Fitting a nanobody to toluene-4-monooxygenase system protein D

How do you grip a surface where acidic side chains lie right beside greasy ones? Covering nonpolar groups pays, but covering a carboxylate strips away its water, and the binder must offer something in return. This site on an actinomycete toluene-4-monooxygenase system protein D poses that problem across helices, loops and a strand.

The target: MKNPVGPILRMGDEVEQVIAAIEDDNPDKEIEVVDRGAYVRVQGEDRVVLTEETLRRYLGSEFEIRSLETMMSSFAGRAITTSGAIVWERISARKAAAAGKGVRA

The starting nanobody: QGQLVESGGGLVQPGGSLRLSCADAGSTSVSLIMGWYRQAPGKERELVARITLLGSTDYADFVKGRFTISRDNAKSTLYLQMNSLKPEDTAMYYCAKERIRNLNPEVSYWGQGTRVTVSA

The two are predicted to dock like this:
């Protein structure tokens, strides 16, 4: 994978449903899961989308996407949050070099 | 993805036990869902058991109580403990990685299979 992007999630009861939602929202991509014990890295190439609509299908109709912030310890790429979705996108090569390892938890 | 390599199959008498293993060679990633499937000659491939990243399990009705699925995420290994084997369990057994599509698990990658034969 050349430009991995996506969330790094704290291990917890809801992590499986979040991963399932990400897989469902990115049907054209292979979503990789890396289990680091206390954290799970969920990543895809270039761009990964996660929508509140899909999250609610897995976590219940009352789930709000901002609640994801309590689960997400970090992420790869840059995150763009709207009222109904989070998108992780690749960073330009120049910006990635300037940010160093901190961007890639 | 790496290669899924099953092992532990063989010939066993009715009432016997086998433990199947599946290793994900060449990959450091794990799947949200992994499963064991089987296919007897002339039949369609069918689910035996499924396990999630955190260990939740789902068993086909015909094998519940006799088989136990488990996984070791640190070793990227999947297991199937098969007890009280019957001739009807004779089949090729396949390890599978699964992903979610439209709320449903679907197999994204198959192992090569290991043969289990249960006969007197």
């Amino acid at each position: 994978m050349k430009n991995p992007v996506g969330p790094i999630l704290r291990m917890g009861d809801e992590v499986e449903q979040v991963i399932a939602a990400i897989e469902d929202d990115n049907p054209d991509k292979e979503i990789e899961v890396v289990d680091r014990g206390a954290y799970v890295r969920v990543q895809g190439e270039d761009r990964v989308v996660l929508t509140e609509e899909t999250l609610r299908r897995y976590l219940g109709s009352e789930f709000e996407i901002r609640s994801l912030e309590t689960m997400m310890s970090s992420f790869a790429g840059r995150a763009i949050t709207t009222s109904g979705a989070i998108v992780w996108e690749r960073i330009s090569a120049r910006k990635a070099a300037a940010a160093g390892k901190g961007v890639r938890a | 993805q790496g290669q899924l390599v099953e092992s532990g199959g063989g010939l066993v008498q009715p009432g016997g036990s086998l433990r199947l293993s599946c290793a994900d060679a060449g990959s450091t990633s794990v799947s949200l869902i992994m499963g064991w499937y089987r296919q007897a000659p002339g039949k369609e491939r069918e689910l035996v058991a499924r396990i999630t990243l955190l260990g939740s399990t789902d068993y086909a009705d015909f094998v519940k109580g006799r088989f136990t699925i488990s996984r070791d995420n640190a070793k990227s290994t999947l297991y199937l403990q098969m007890n009280s084997l019957k001739p009807e369990d004779t089949a090729m057994y396949y390890c599978a990685k699964e992903r979610i599509r439209n709320l449903n698990p679907e197999v994204s990658y198959w192992g090569q299979g290991t043969r289990v034969t249960v006969s007197a």

Every structure and outcome here comes from computation, and none has been measured. Numbering runs sequentially along each chain, without an antibody scheme.

Of the nanobody's binding loops, CDR1 meets target strand residue V33 and the helix bearing I19 and A20, CDR2 gathers around target E16, and CDR3 reaches target E23, D24 and Y58. Each variant builds on the running best. Swapped residues always belong to the binder, and the residues they touch belong to the target.

We begin with S29D, S56R, R99G and N102S. Both serines only graze the target, R99 hydrogen-bonds to the backbone of N26 and K29, and the N102 backbone bonds to D24. True or false: predicted binding falls below that of the start?

Result: True, far below. The variant cannot be placed reliably on the target. Losing the arginine's bonds may matter, but any of the swaps could share the blame.

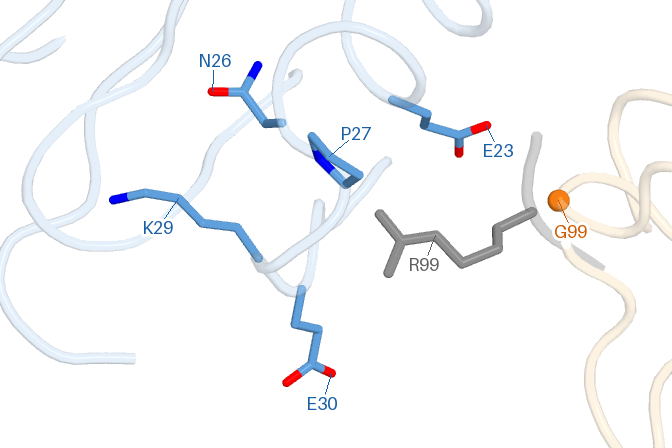
R99G near target N26, P27 and K29, with the old side chain gray, the new residue orange and the target's residues blue. Only one of the repeated predictions is pictured each time, with dashes for its possible hydrogen bonds; some don't hold up in repeat predictions, and the text doesn't count them.

Now take R99Q with R101N. R99 holds the backbone of that target loop, and R101 rests against P27. Which way does predicted binding move?

Result: Sharply downward. Again no dependable pose emerges. Two long, positive side chains become shorter and neutral, which plausibly weakens attraction to an acidic surface.

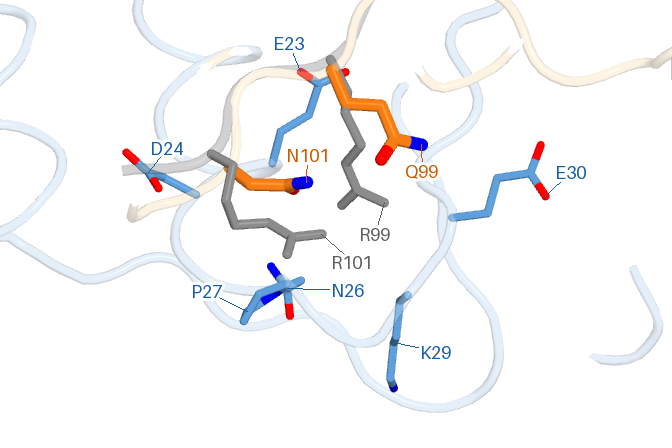
R99Q and R101N laid onto the earlier pose, near target E23, N26, P27 and K29.

Consider T52K and I100S. T52 hydrogen-bonds to E16, while I100 lies against A20 and Y58 and bonds to E23 through its backbone. True or false: this pair strengthens predicted binding?

Result: True, and it becomes the running best. K52 lies against E16, and S100 keeps the isoleucine's contacts while adding a hydrogen bond to Y58. A small hydroxyl may suit this partly polar spot, and lysine may help through its charge, although no salt bridge appears.

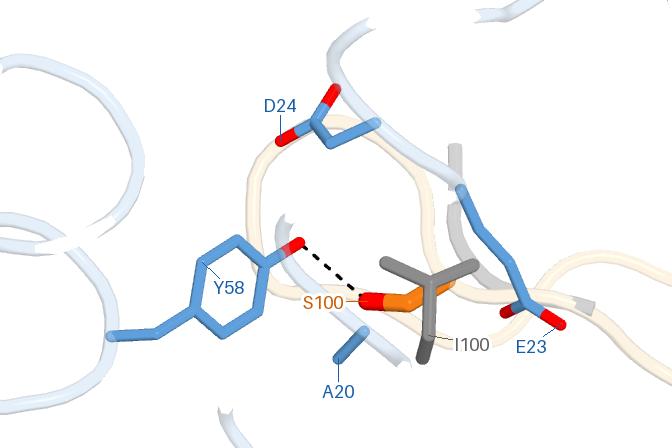
I100S beside target A20, E23, D24 and Y58.

Next come L53I and R99Q. L53 touches E16 and bonds to it through its own backbone, and R99 now bonds to the backbone of P27. Should we expect a better or a worse binder?

Result: A much worse one, by prediction. I53 touches E16 and V33 without the backbone bond, and Q99 leans on E23 but lets go of P27. Binder S100 also loses its bond to Y58. Nonpolar contact seems a poor trade for these hydrogen bonds.

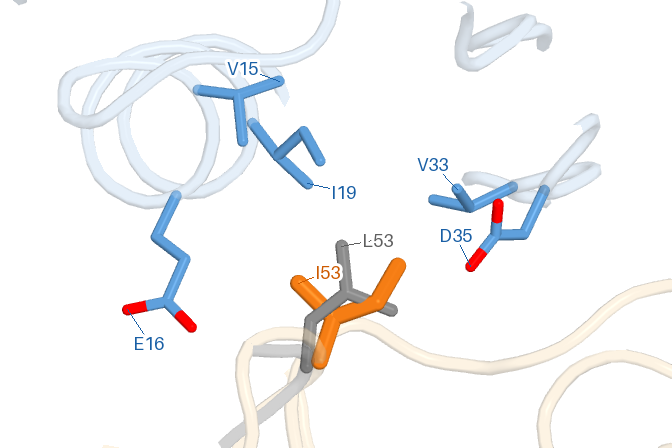
L53I among target V15, E16, I19, V33 and D35.

Try L32F and R101M. L32 lies along the target helix at E16, I19, A20 and E23, while R101 now only brushes D24 and Y58. What is the expected effect?

Result: Binding is expected to diminish greatly. Both new residues keep the same partners, so the contacts do little to explain it. The ring's bulk and the lost positive charge are both candidates.

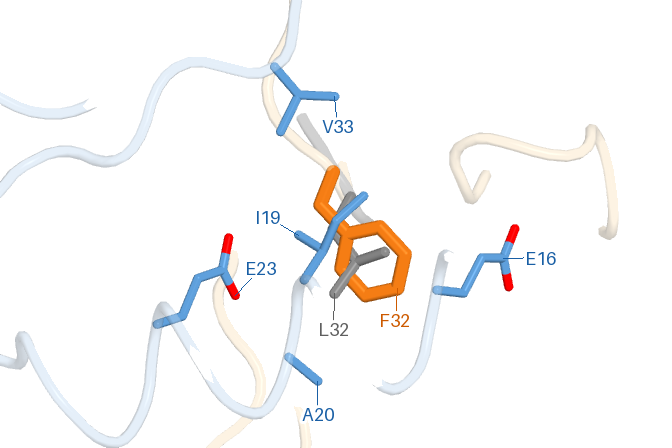
L32F beside target E16, I19, A20 and E23.

Here are L32N, M34A, S56G and N104E together. L32 covers that same stretch of helix, S56 grazes E16, and M34 and N104 have no lasting contact. Is predicted binding stronger or weaker?

Result: Stronger, and all four swaps are carried forward. N32 hydrogen-bonds to the backbone of E16 and still touches I19. E104 brushes Y58, while A34 and G56 stay clear. A compact amide able to bond with the helix is an appealing explanation, though this variant cannot single it out.

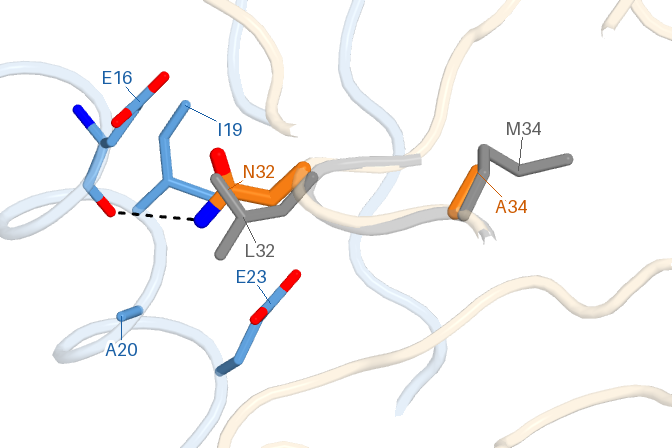
L32N and M34A, with target E16, I19, A20 and E23.

Turn to CDR2, with L53Y and L54P. Both leucines bond to E16 through their backbones; L53 also touches V33, and L54 touches M11, D13 and E16. True or false: predicted binding falls short of the running best?

Result: True. Y53 spreads over M11, V15, I19, V33 and V40 and hydrogen-bonds to D35, while P54 touches M11 and E16. Yet neither keeps its backbone bond to E16, and proline has no amide hydrogen to offer. The broader contact apparently fails to repay that loss.

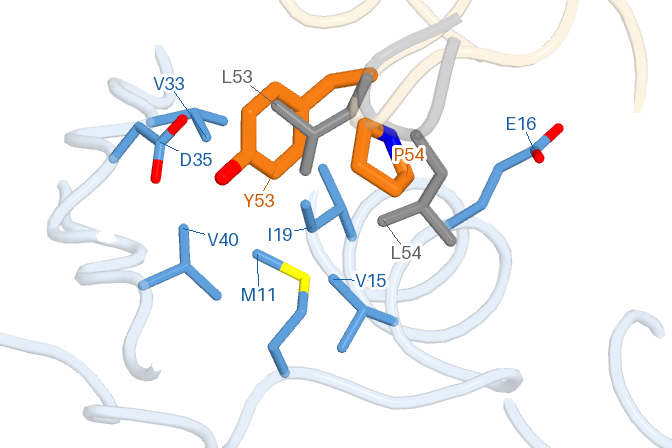
L53Y and L54P among target M11, E16, V33, D35 and V40.

Suppose we make V30A, N32R, G55A and Y109I. V30 pairs backbone to backbone with V33, N32 bonds to the E16 backbone, G55 grazes E16, and Y109 hydrogen-bonds to E30. Where does predicted binding go?

Result: Downward. R32 forms salt bridges with E16 and E23, but A30 loses the strand pairing, I109 leaves E30, and binder N73 loses its bond to target D35. Those losses probably outweigh the new charge pairs.

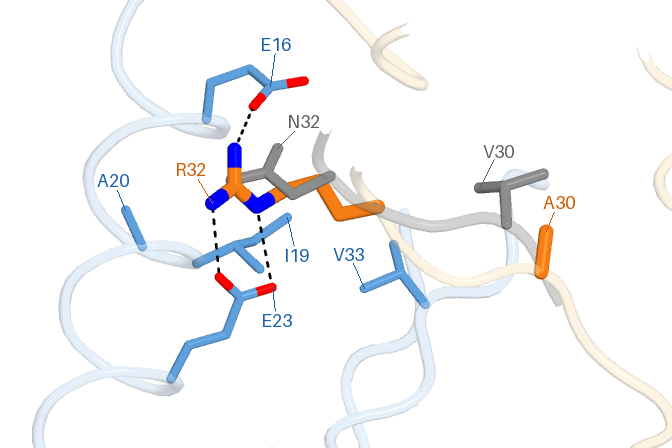
N32R and V30A near target E16, E23 and V33.

What about N32W with L53F? N32 touches I19, L53 touches V33, and both hydrogen-bond with E16. True or false: these rings improve predicted binding?

Result: False; it weakens. W32 stretches from the helix to V33 and bonds to E23 in place of E16. F53 keeps its backbone bond and reaches M11, V15 and V40. The longer contact list does not explain the decline, though binder L54 slipping off M11 and S100 off Y58 suggests a disturbed fit.

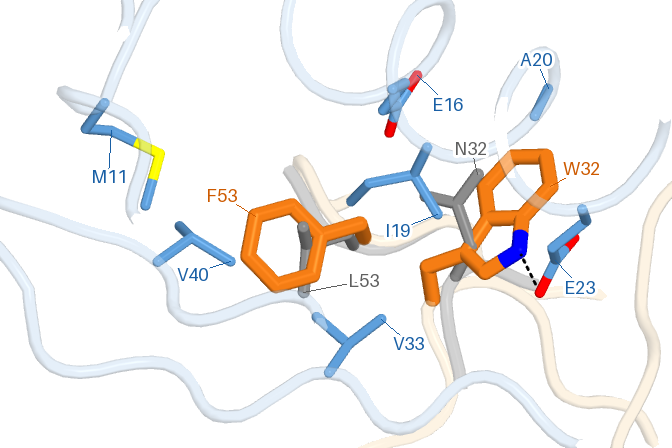
L53F and N32W among target M11, E16, I19, E23 and V33.

Now make L54T and S100L. L54 covers M11, D13 and E16, while S100 sits on A20 and Y58 with its backbone bonded to E23. Does the prediction give a better binder or a worse one?

Result: A worse one. T54 adds a hydrogen bond to E16 but gives up M11 and D13. L100 still touches A20 and Y58 but loses the E23 bond, perhaps because its bulk shifts the loop.

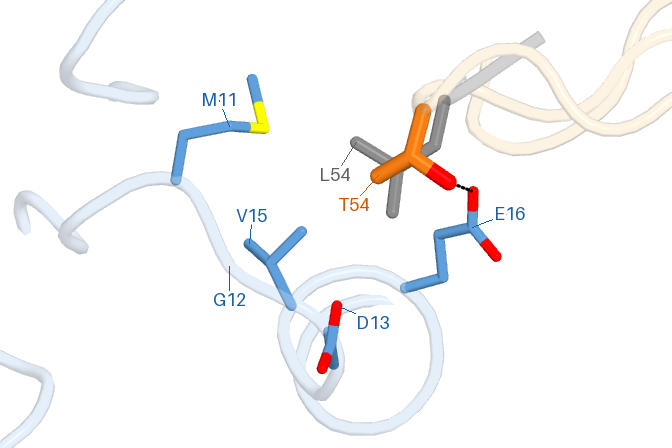
L54T beside target M11, D13 and E16.

Take S29I, R101E, N102Y and Y109H. S29 touches E32, R101 skims D24, P27 and Y58, N102 bonds to D24 and R57, and Y109 bonds to E30. What effect should we expect?

Result: A large predicted loss, with no trustworthy pose to inspect. Putting glutamate near target D24 could cause repulsion, but the other swaps remain suspects.

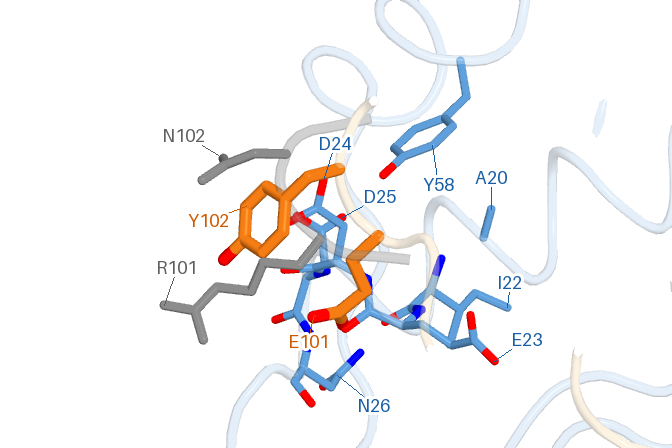
N102Y and R101E laid onto the earlier pose, near target E23, D24, D25 and Y58.

Consider N32P and L54V. N32 engages I19 and the E16 backbone, and L54 lies across M11, D13 and E16. Which word fits the predicted binding, stronger or weaker?

Result: Weaker, by a wide margin. P32 touches I19 and V33 but cannot donate the asparagine's hydrogen bond. V54 retains only its backbone bond to E16, so valine may be too short to cover the patch that leucine reaches.

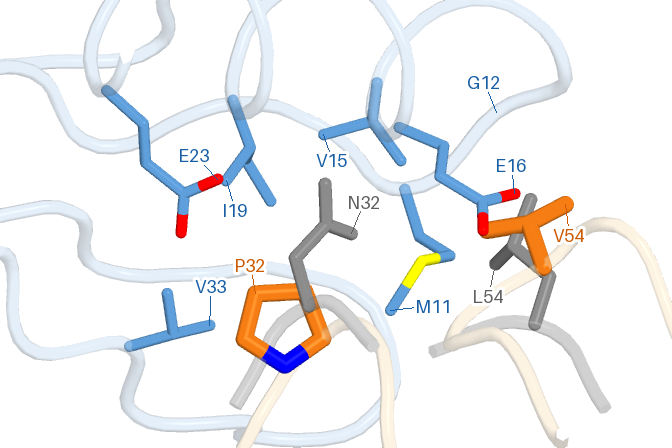
L54V and N32P near target M11, E16, I19 and V33.

Next are G55Y and R99K. G55 sits at the edge of E16, while R99 leans on E23 and bonds to the P27 backbone. True or false: the variant is predicted to bind less well than the running best?

Result: True, far less well, and its placement is uncertain. Lysine keeps the charge but lacks arginine's broad, hydrogen-bonding tip. That could matter, or there may simply be no room for tyrosine where glycine sits.

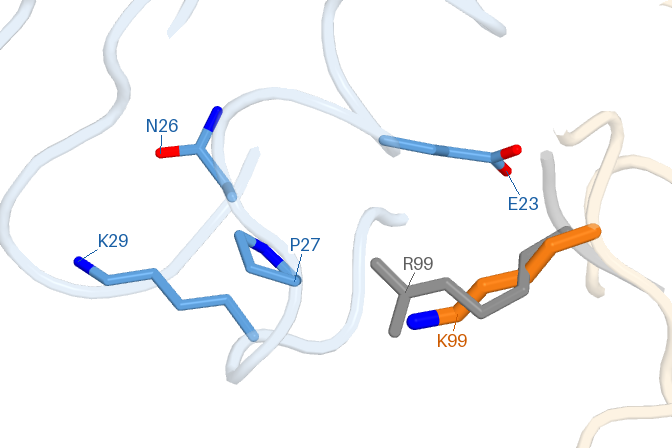
R99K beside target E23, N26, P27 and K29.

Try R99S with S100K. R99 spans E23 and P27, and S100 meets A20, E23 and Y58. In which direction does predicted binding move?

Result: Steeply downward, without a convincing pose. Net charge is unchanged, which suggests that the position and shape of the charged side chain count as well.

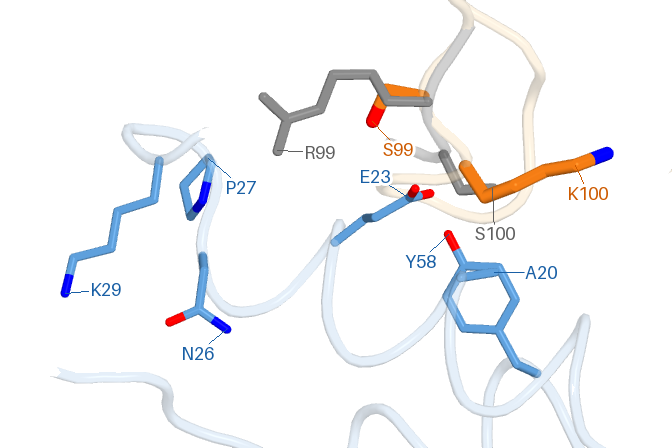
S100K and R99S laid onto the earlier pose, near target A20, E23, P27 and Y58.

Now take T28L and L103G. T28 has no regular partner, while L103 rests on R57 and Y58 and bonds to Y58 through its backbone. True or false: predicted binding strengthens?

Result: True, and both swaps join the running best. L28 only brushes V33, V34 and R36. G103 gives up the leucine's contacts and bonds through its backbone to D24, which also gains a bond from binder S100. Glycine may let CDR3 settle around that carboxylate, though L28 could contribute too.

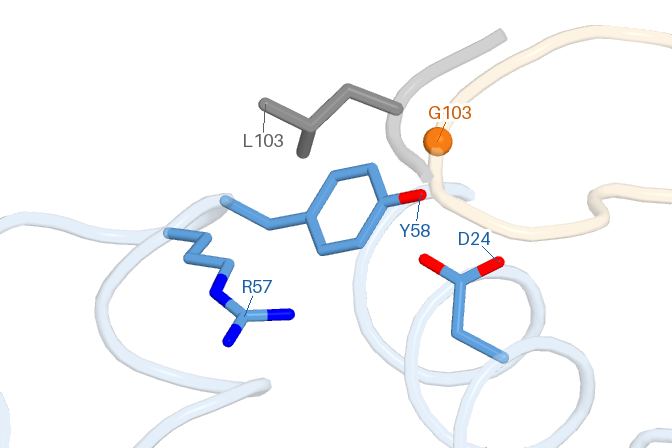
L103G near target D24, R57 and Y58.

Consider K52T and S100V. K52 lies against E16, and S100 touches A20 while bonding to E23, D24 and Y58. Is the predicted binder better or worse?

Result: Worse. T52 regains its hydrogen bond to E16. V100 touches A20 and Y58 and keeps the backbone bond to E23, but has no hydroxyl for D24 or Y58. That is a likely cost, alongside the lysine's lost charge.

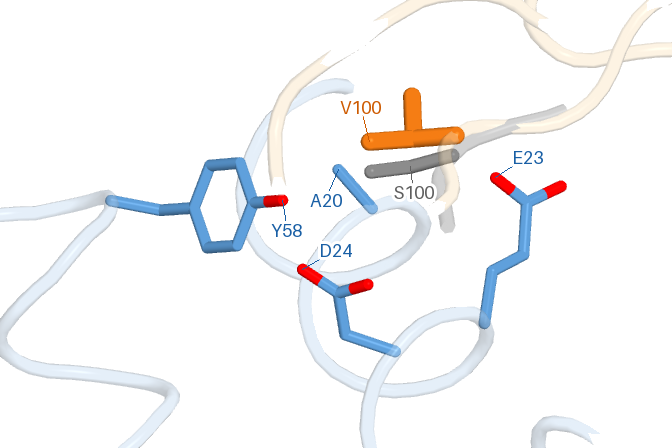
S100V beside target A20, E23, D24 and Y58.

Here are N32W, S100L, N102D and G103V. N32 holds E16 and I19, and the other three all hydrogen-bond to D24. What should happen to binding?

Result: It is expected to drop heavily, and no reliable pose is found. Extra bulk and a negative charge near target D24 could disrupt the loop's bonds, and tryptophan may crowd the helix.

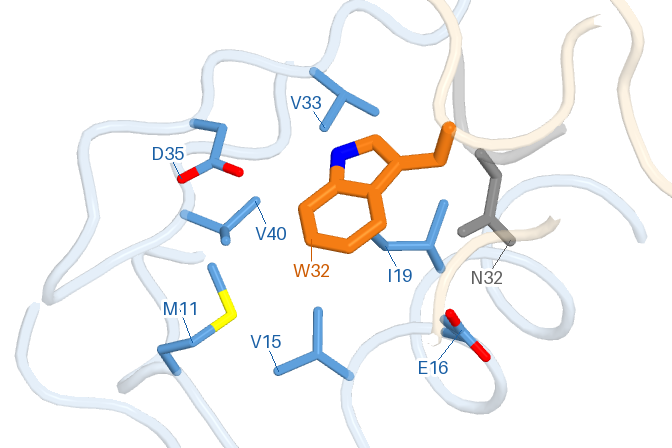
N32W laid onto the earlier pose, near target M11, E16, I19 and V33.

Take N32L with S100V. N32 bonds to the E16 backbone, and the S100 side chain bonds to D24 and Y58. Is modelled binding stronger or weaker?

Result: Weaker. L32 lies along E16, I19, A20 and E23, and V100 keeps A20 and its backbone bond to E23. Neither side chain can hydrogen-bond, which suggests that polarity is useful at one or both positions.

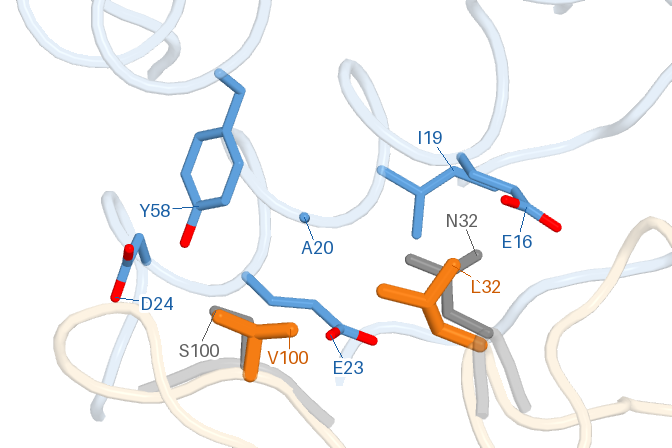
N32L and S100V with target E16, I19, A20, D24 and Y58.

Now consider S29M and N32Y. S29 skims E32, V33 and V34, while N32 sits against E16 and I19. True or false: predicted binding no longer matches the running best?

Result: True; it falls far behind. M29 touches E32, and Y32 meets I19 and V33 and bonds to E23 instead of E16. Binder R99 loses its hold on E23 and N26, though it gains a bond to P27, so the tyrosine may be displacing it.

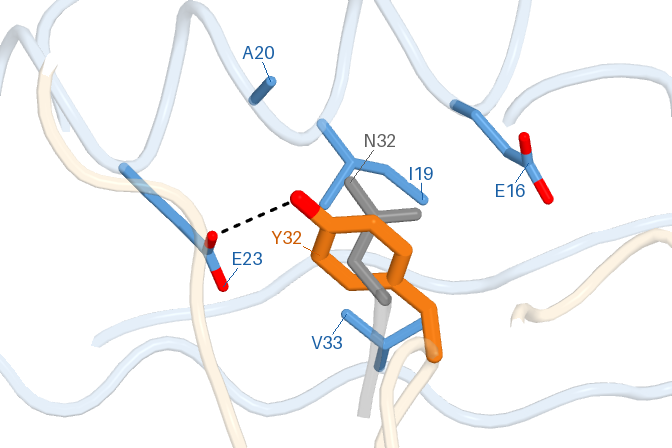
N32Y beside target E16, I19, E23 and V33.

The best design overall carries T28L, L32N, M34A, T52K, S56G, I100S, L103G and N104E. It is predicted to bind far better than the start, with a confidently modelled interface.

Its sequence: QGQLVESGGGLVQPGGSLRLSCADAGSLSVSNIAGWYRQAPGKERELVARIKLLGGTDYADFVKGRFTISRDNAKSTLYLQMNSLKPEDTAMYYCAKERSRNGEPEVSYWGQGTRVTVSA

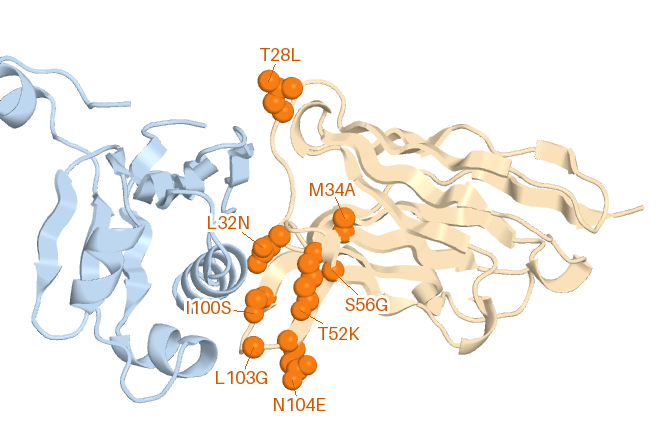
The whole final complex, with the target pale blue, the binder pale orange and side chains that differ from the start as orange spheres.

So what does this target want? Because swaps always come in groups, each lesson about a single position is an inference. The predictions favor a CDR3 rich in hydrogen bonds: arginine at 99 reaching the target backbone at E23, N26 and K29, a small hydroxyl at 100 for D24 and Y58, and the backbone of binder R101, N102 and a flexible G103 gathered around D24.

Around target E16, they favor a compact amide at binder position 32, lysine at 52, and leucines at 53 and 54 with their backbone bonds intact. Along the strand, they favor keeping binder V30 paired with target V33 and binder N73 bonded to target D35.

They disfavor replacing R99 or R101, since every variant that does so fares far worse. They also count against rings, arginine or proline at 32, larger side chains at 100, and shorter ones at 54. On this surface, predicted binding tends to reward well-placed hydrogen bonds more than added bulk.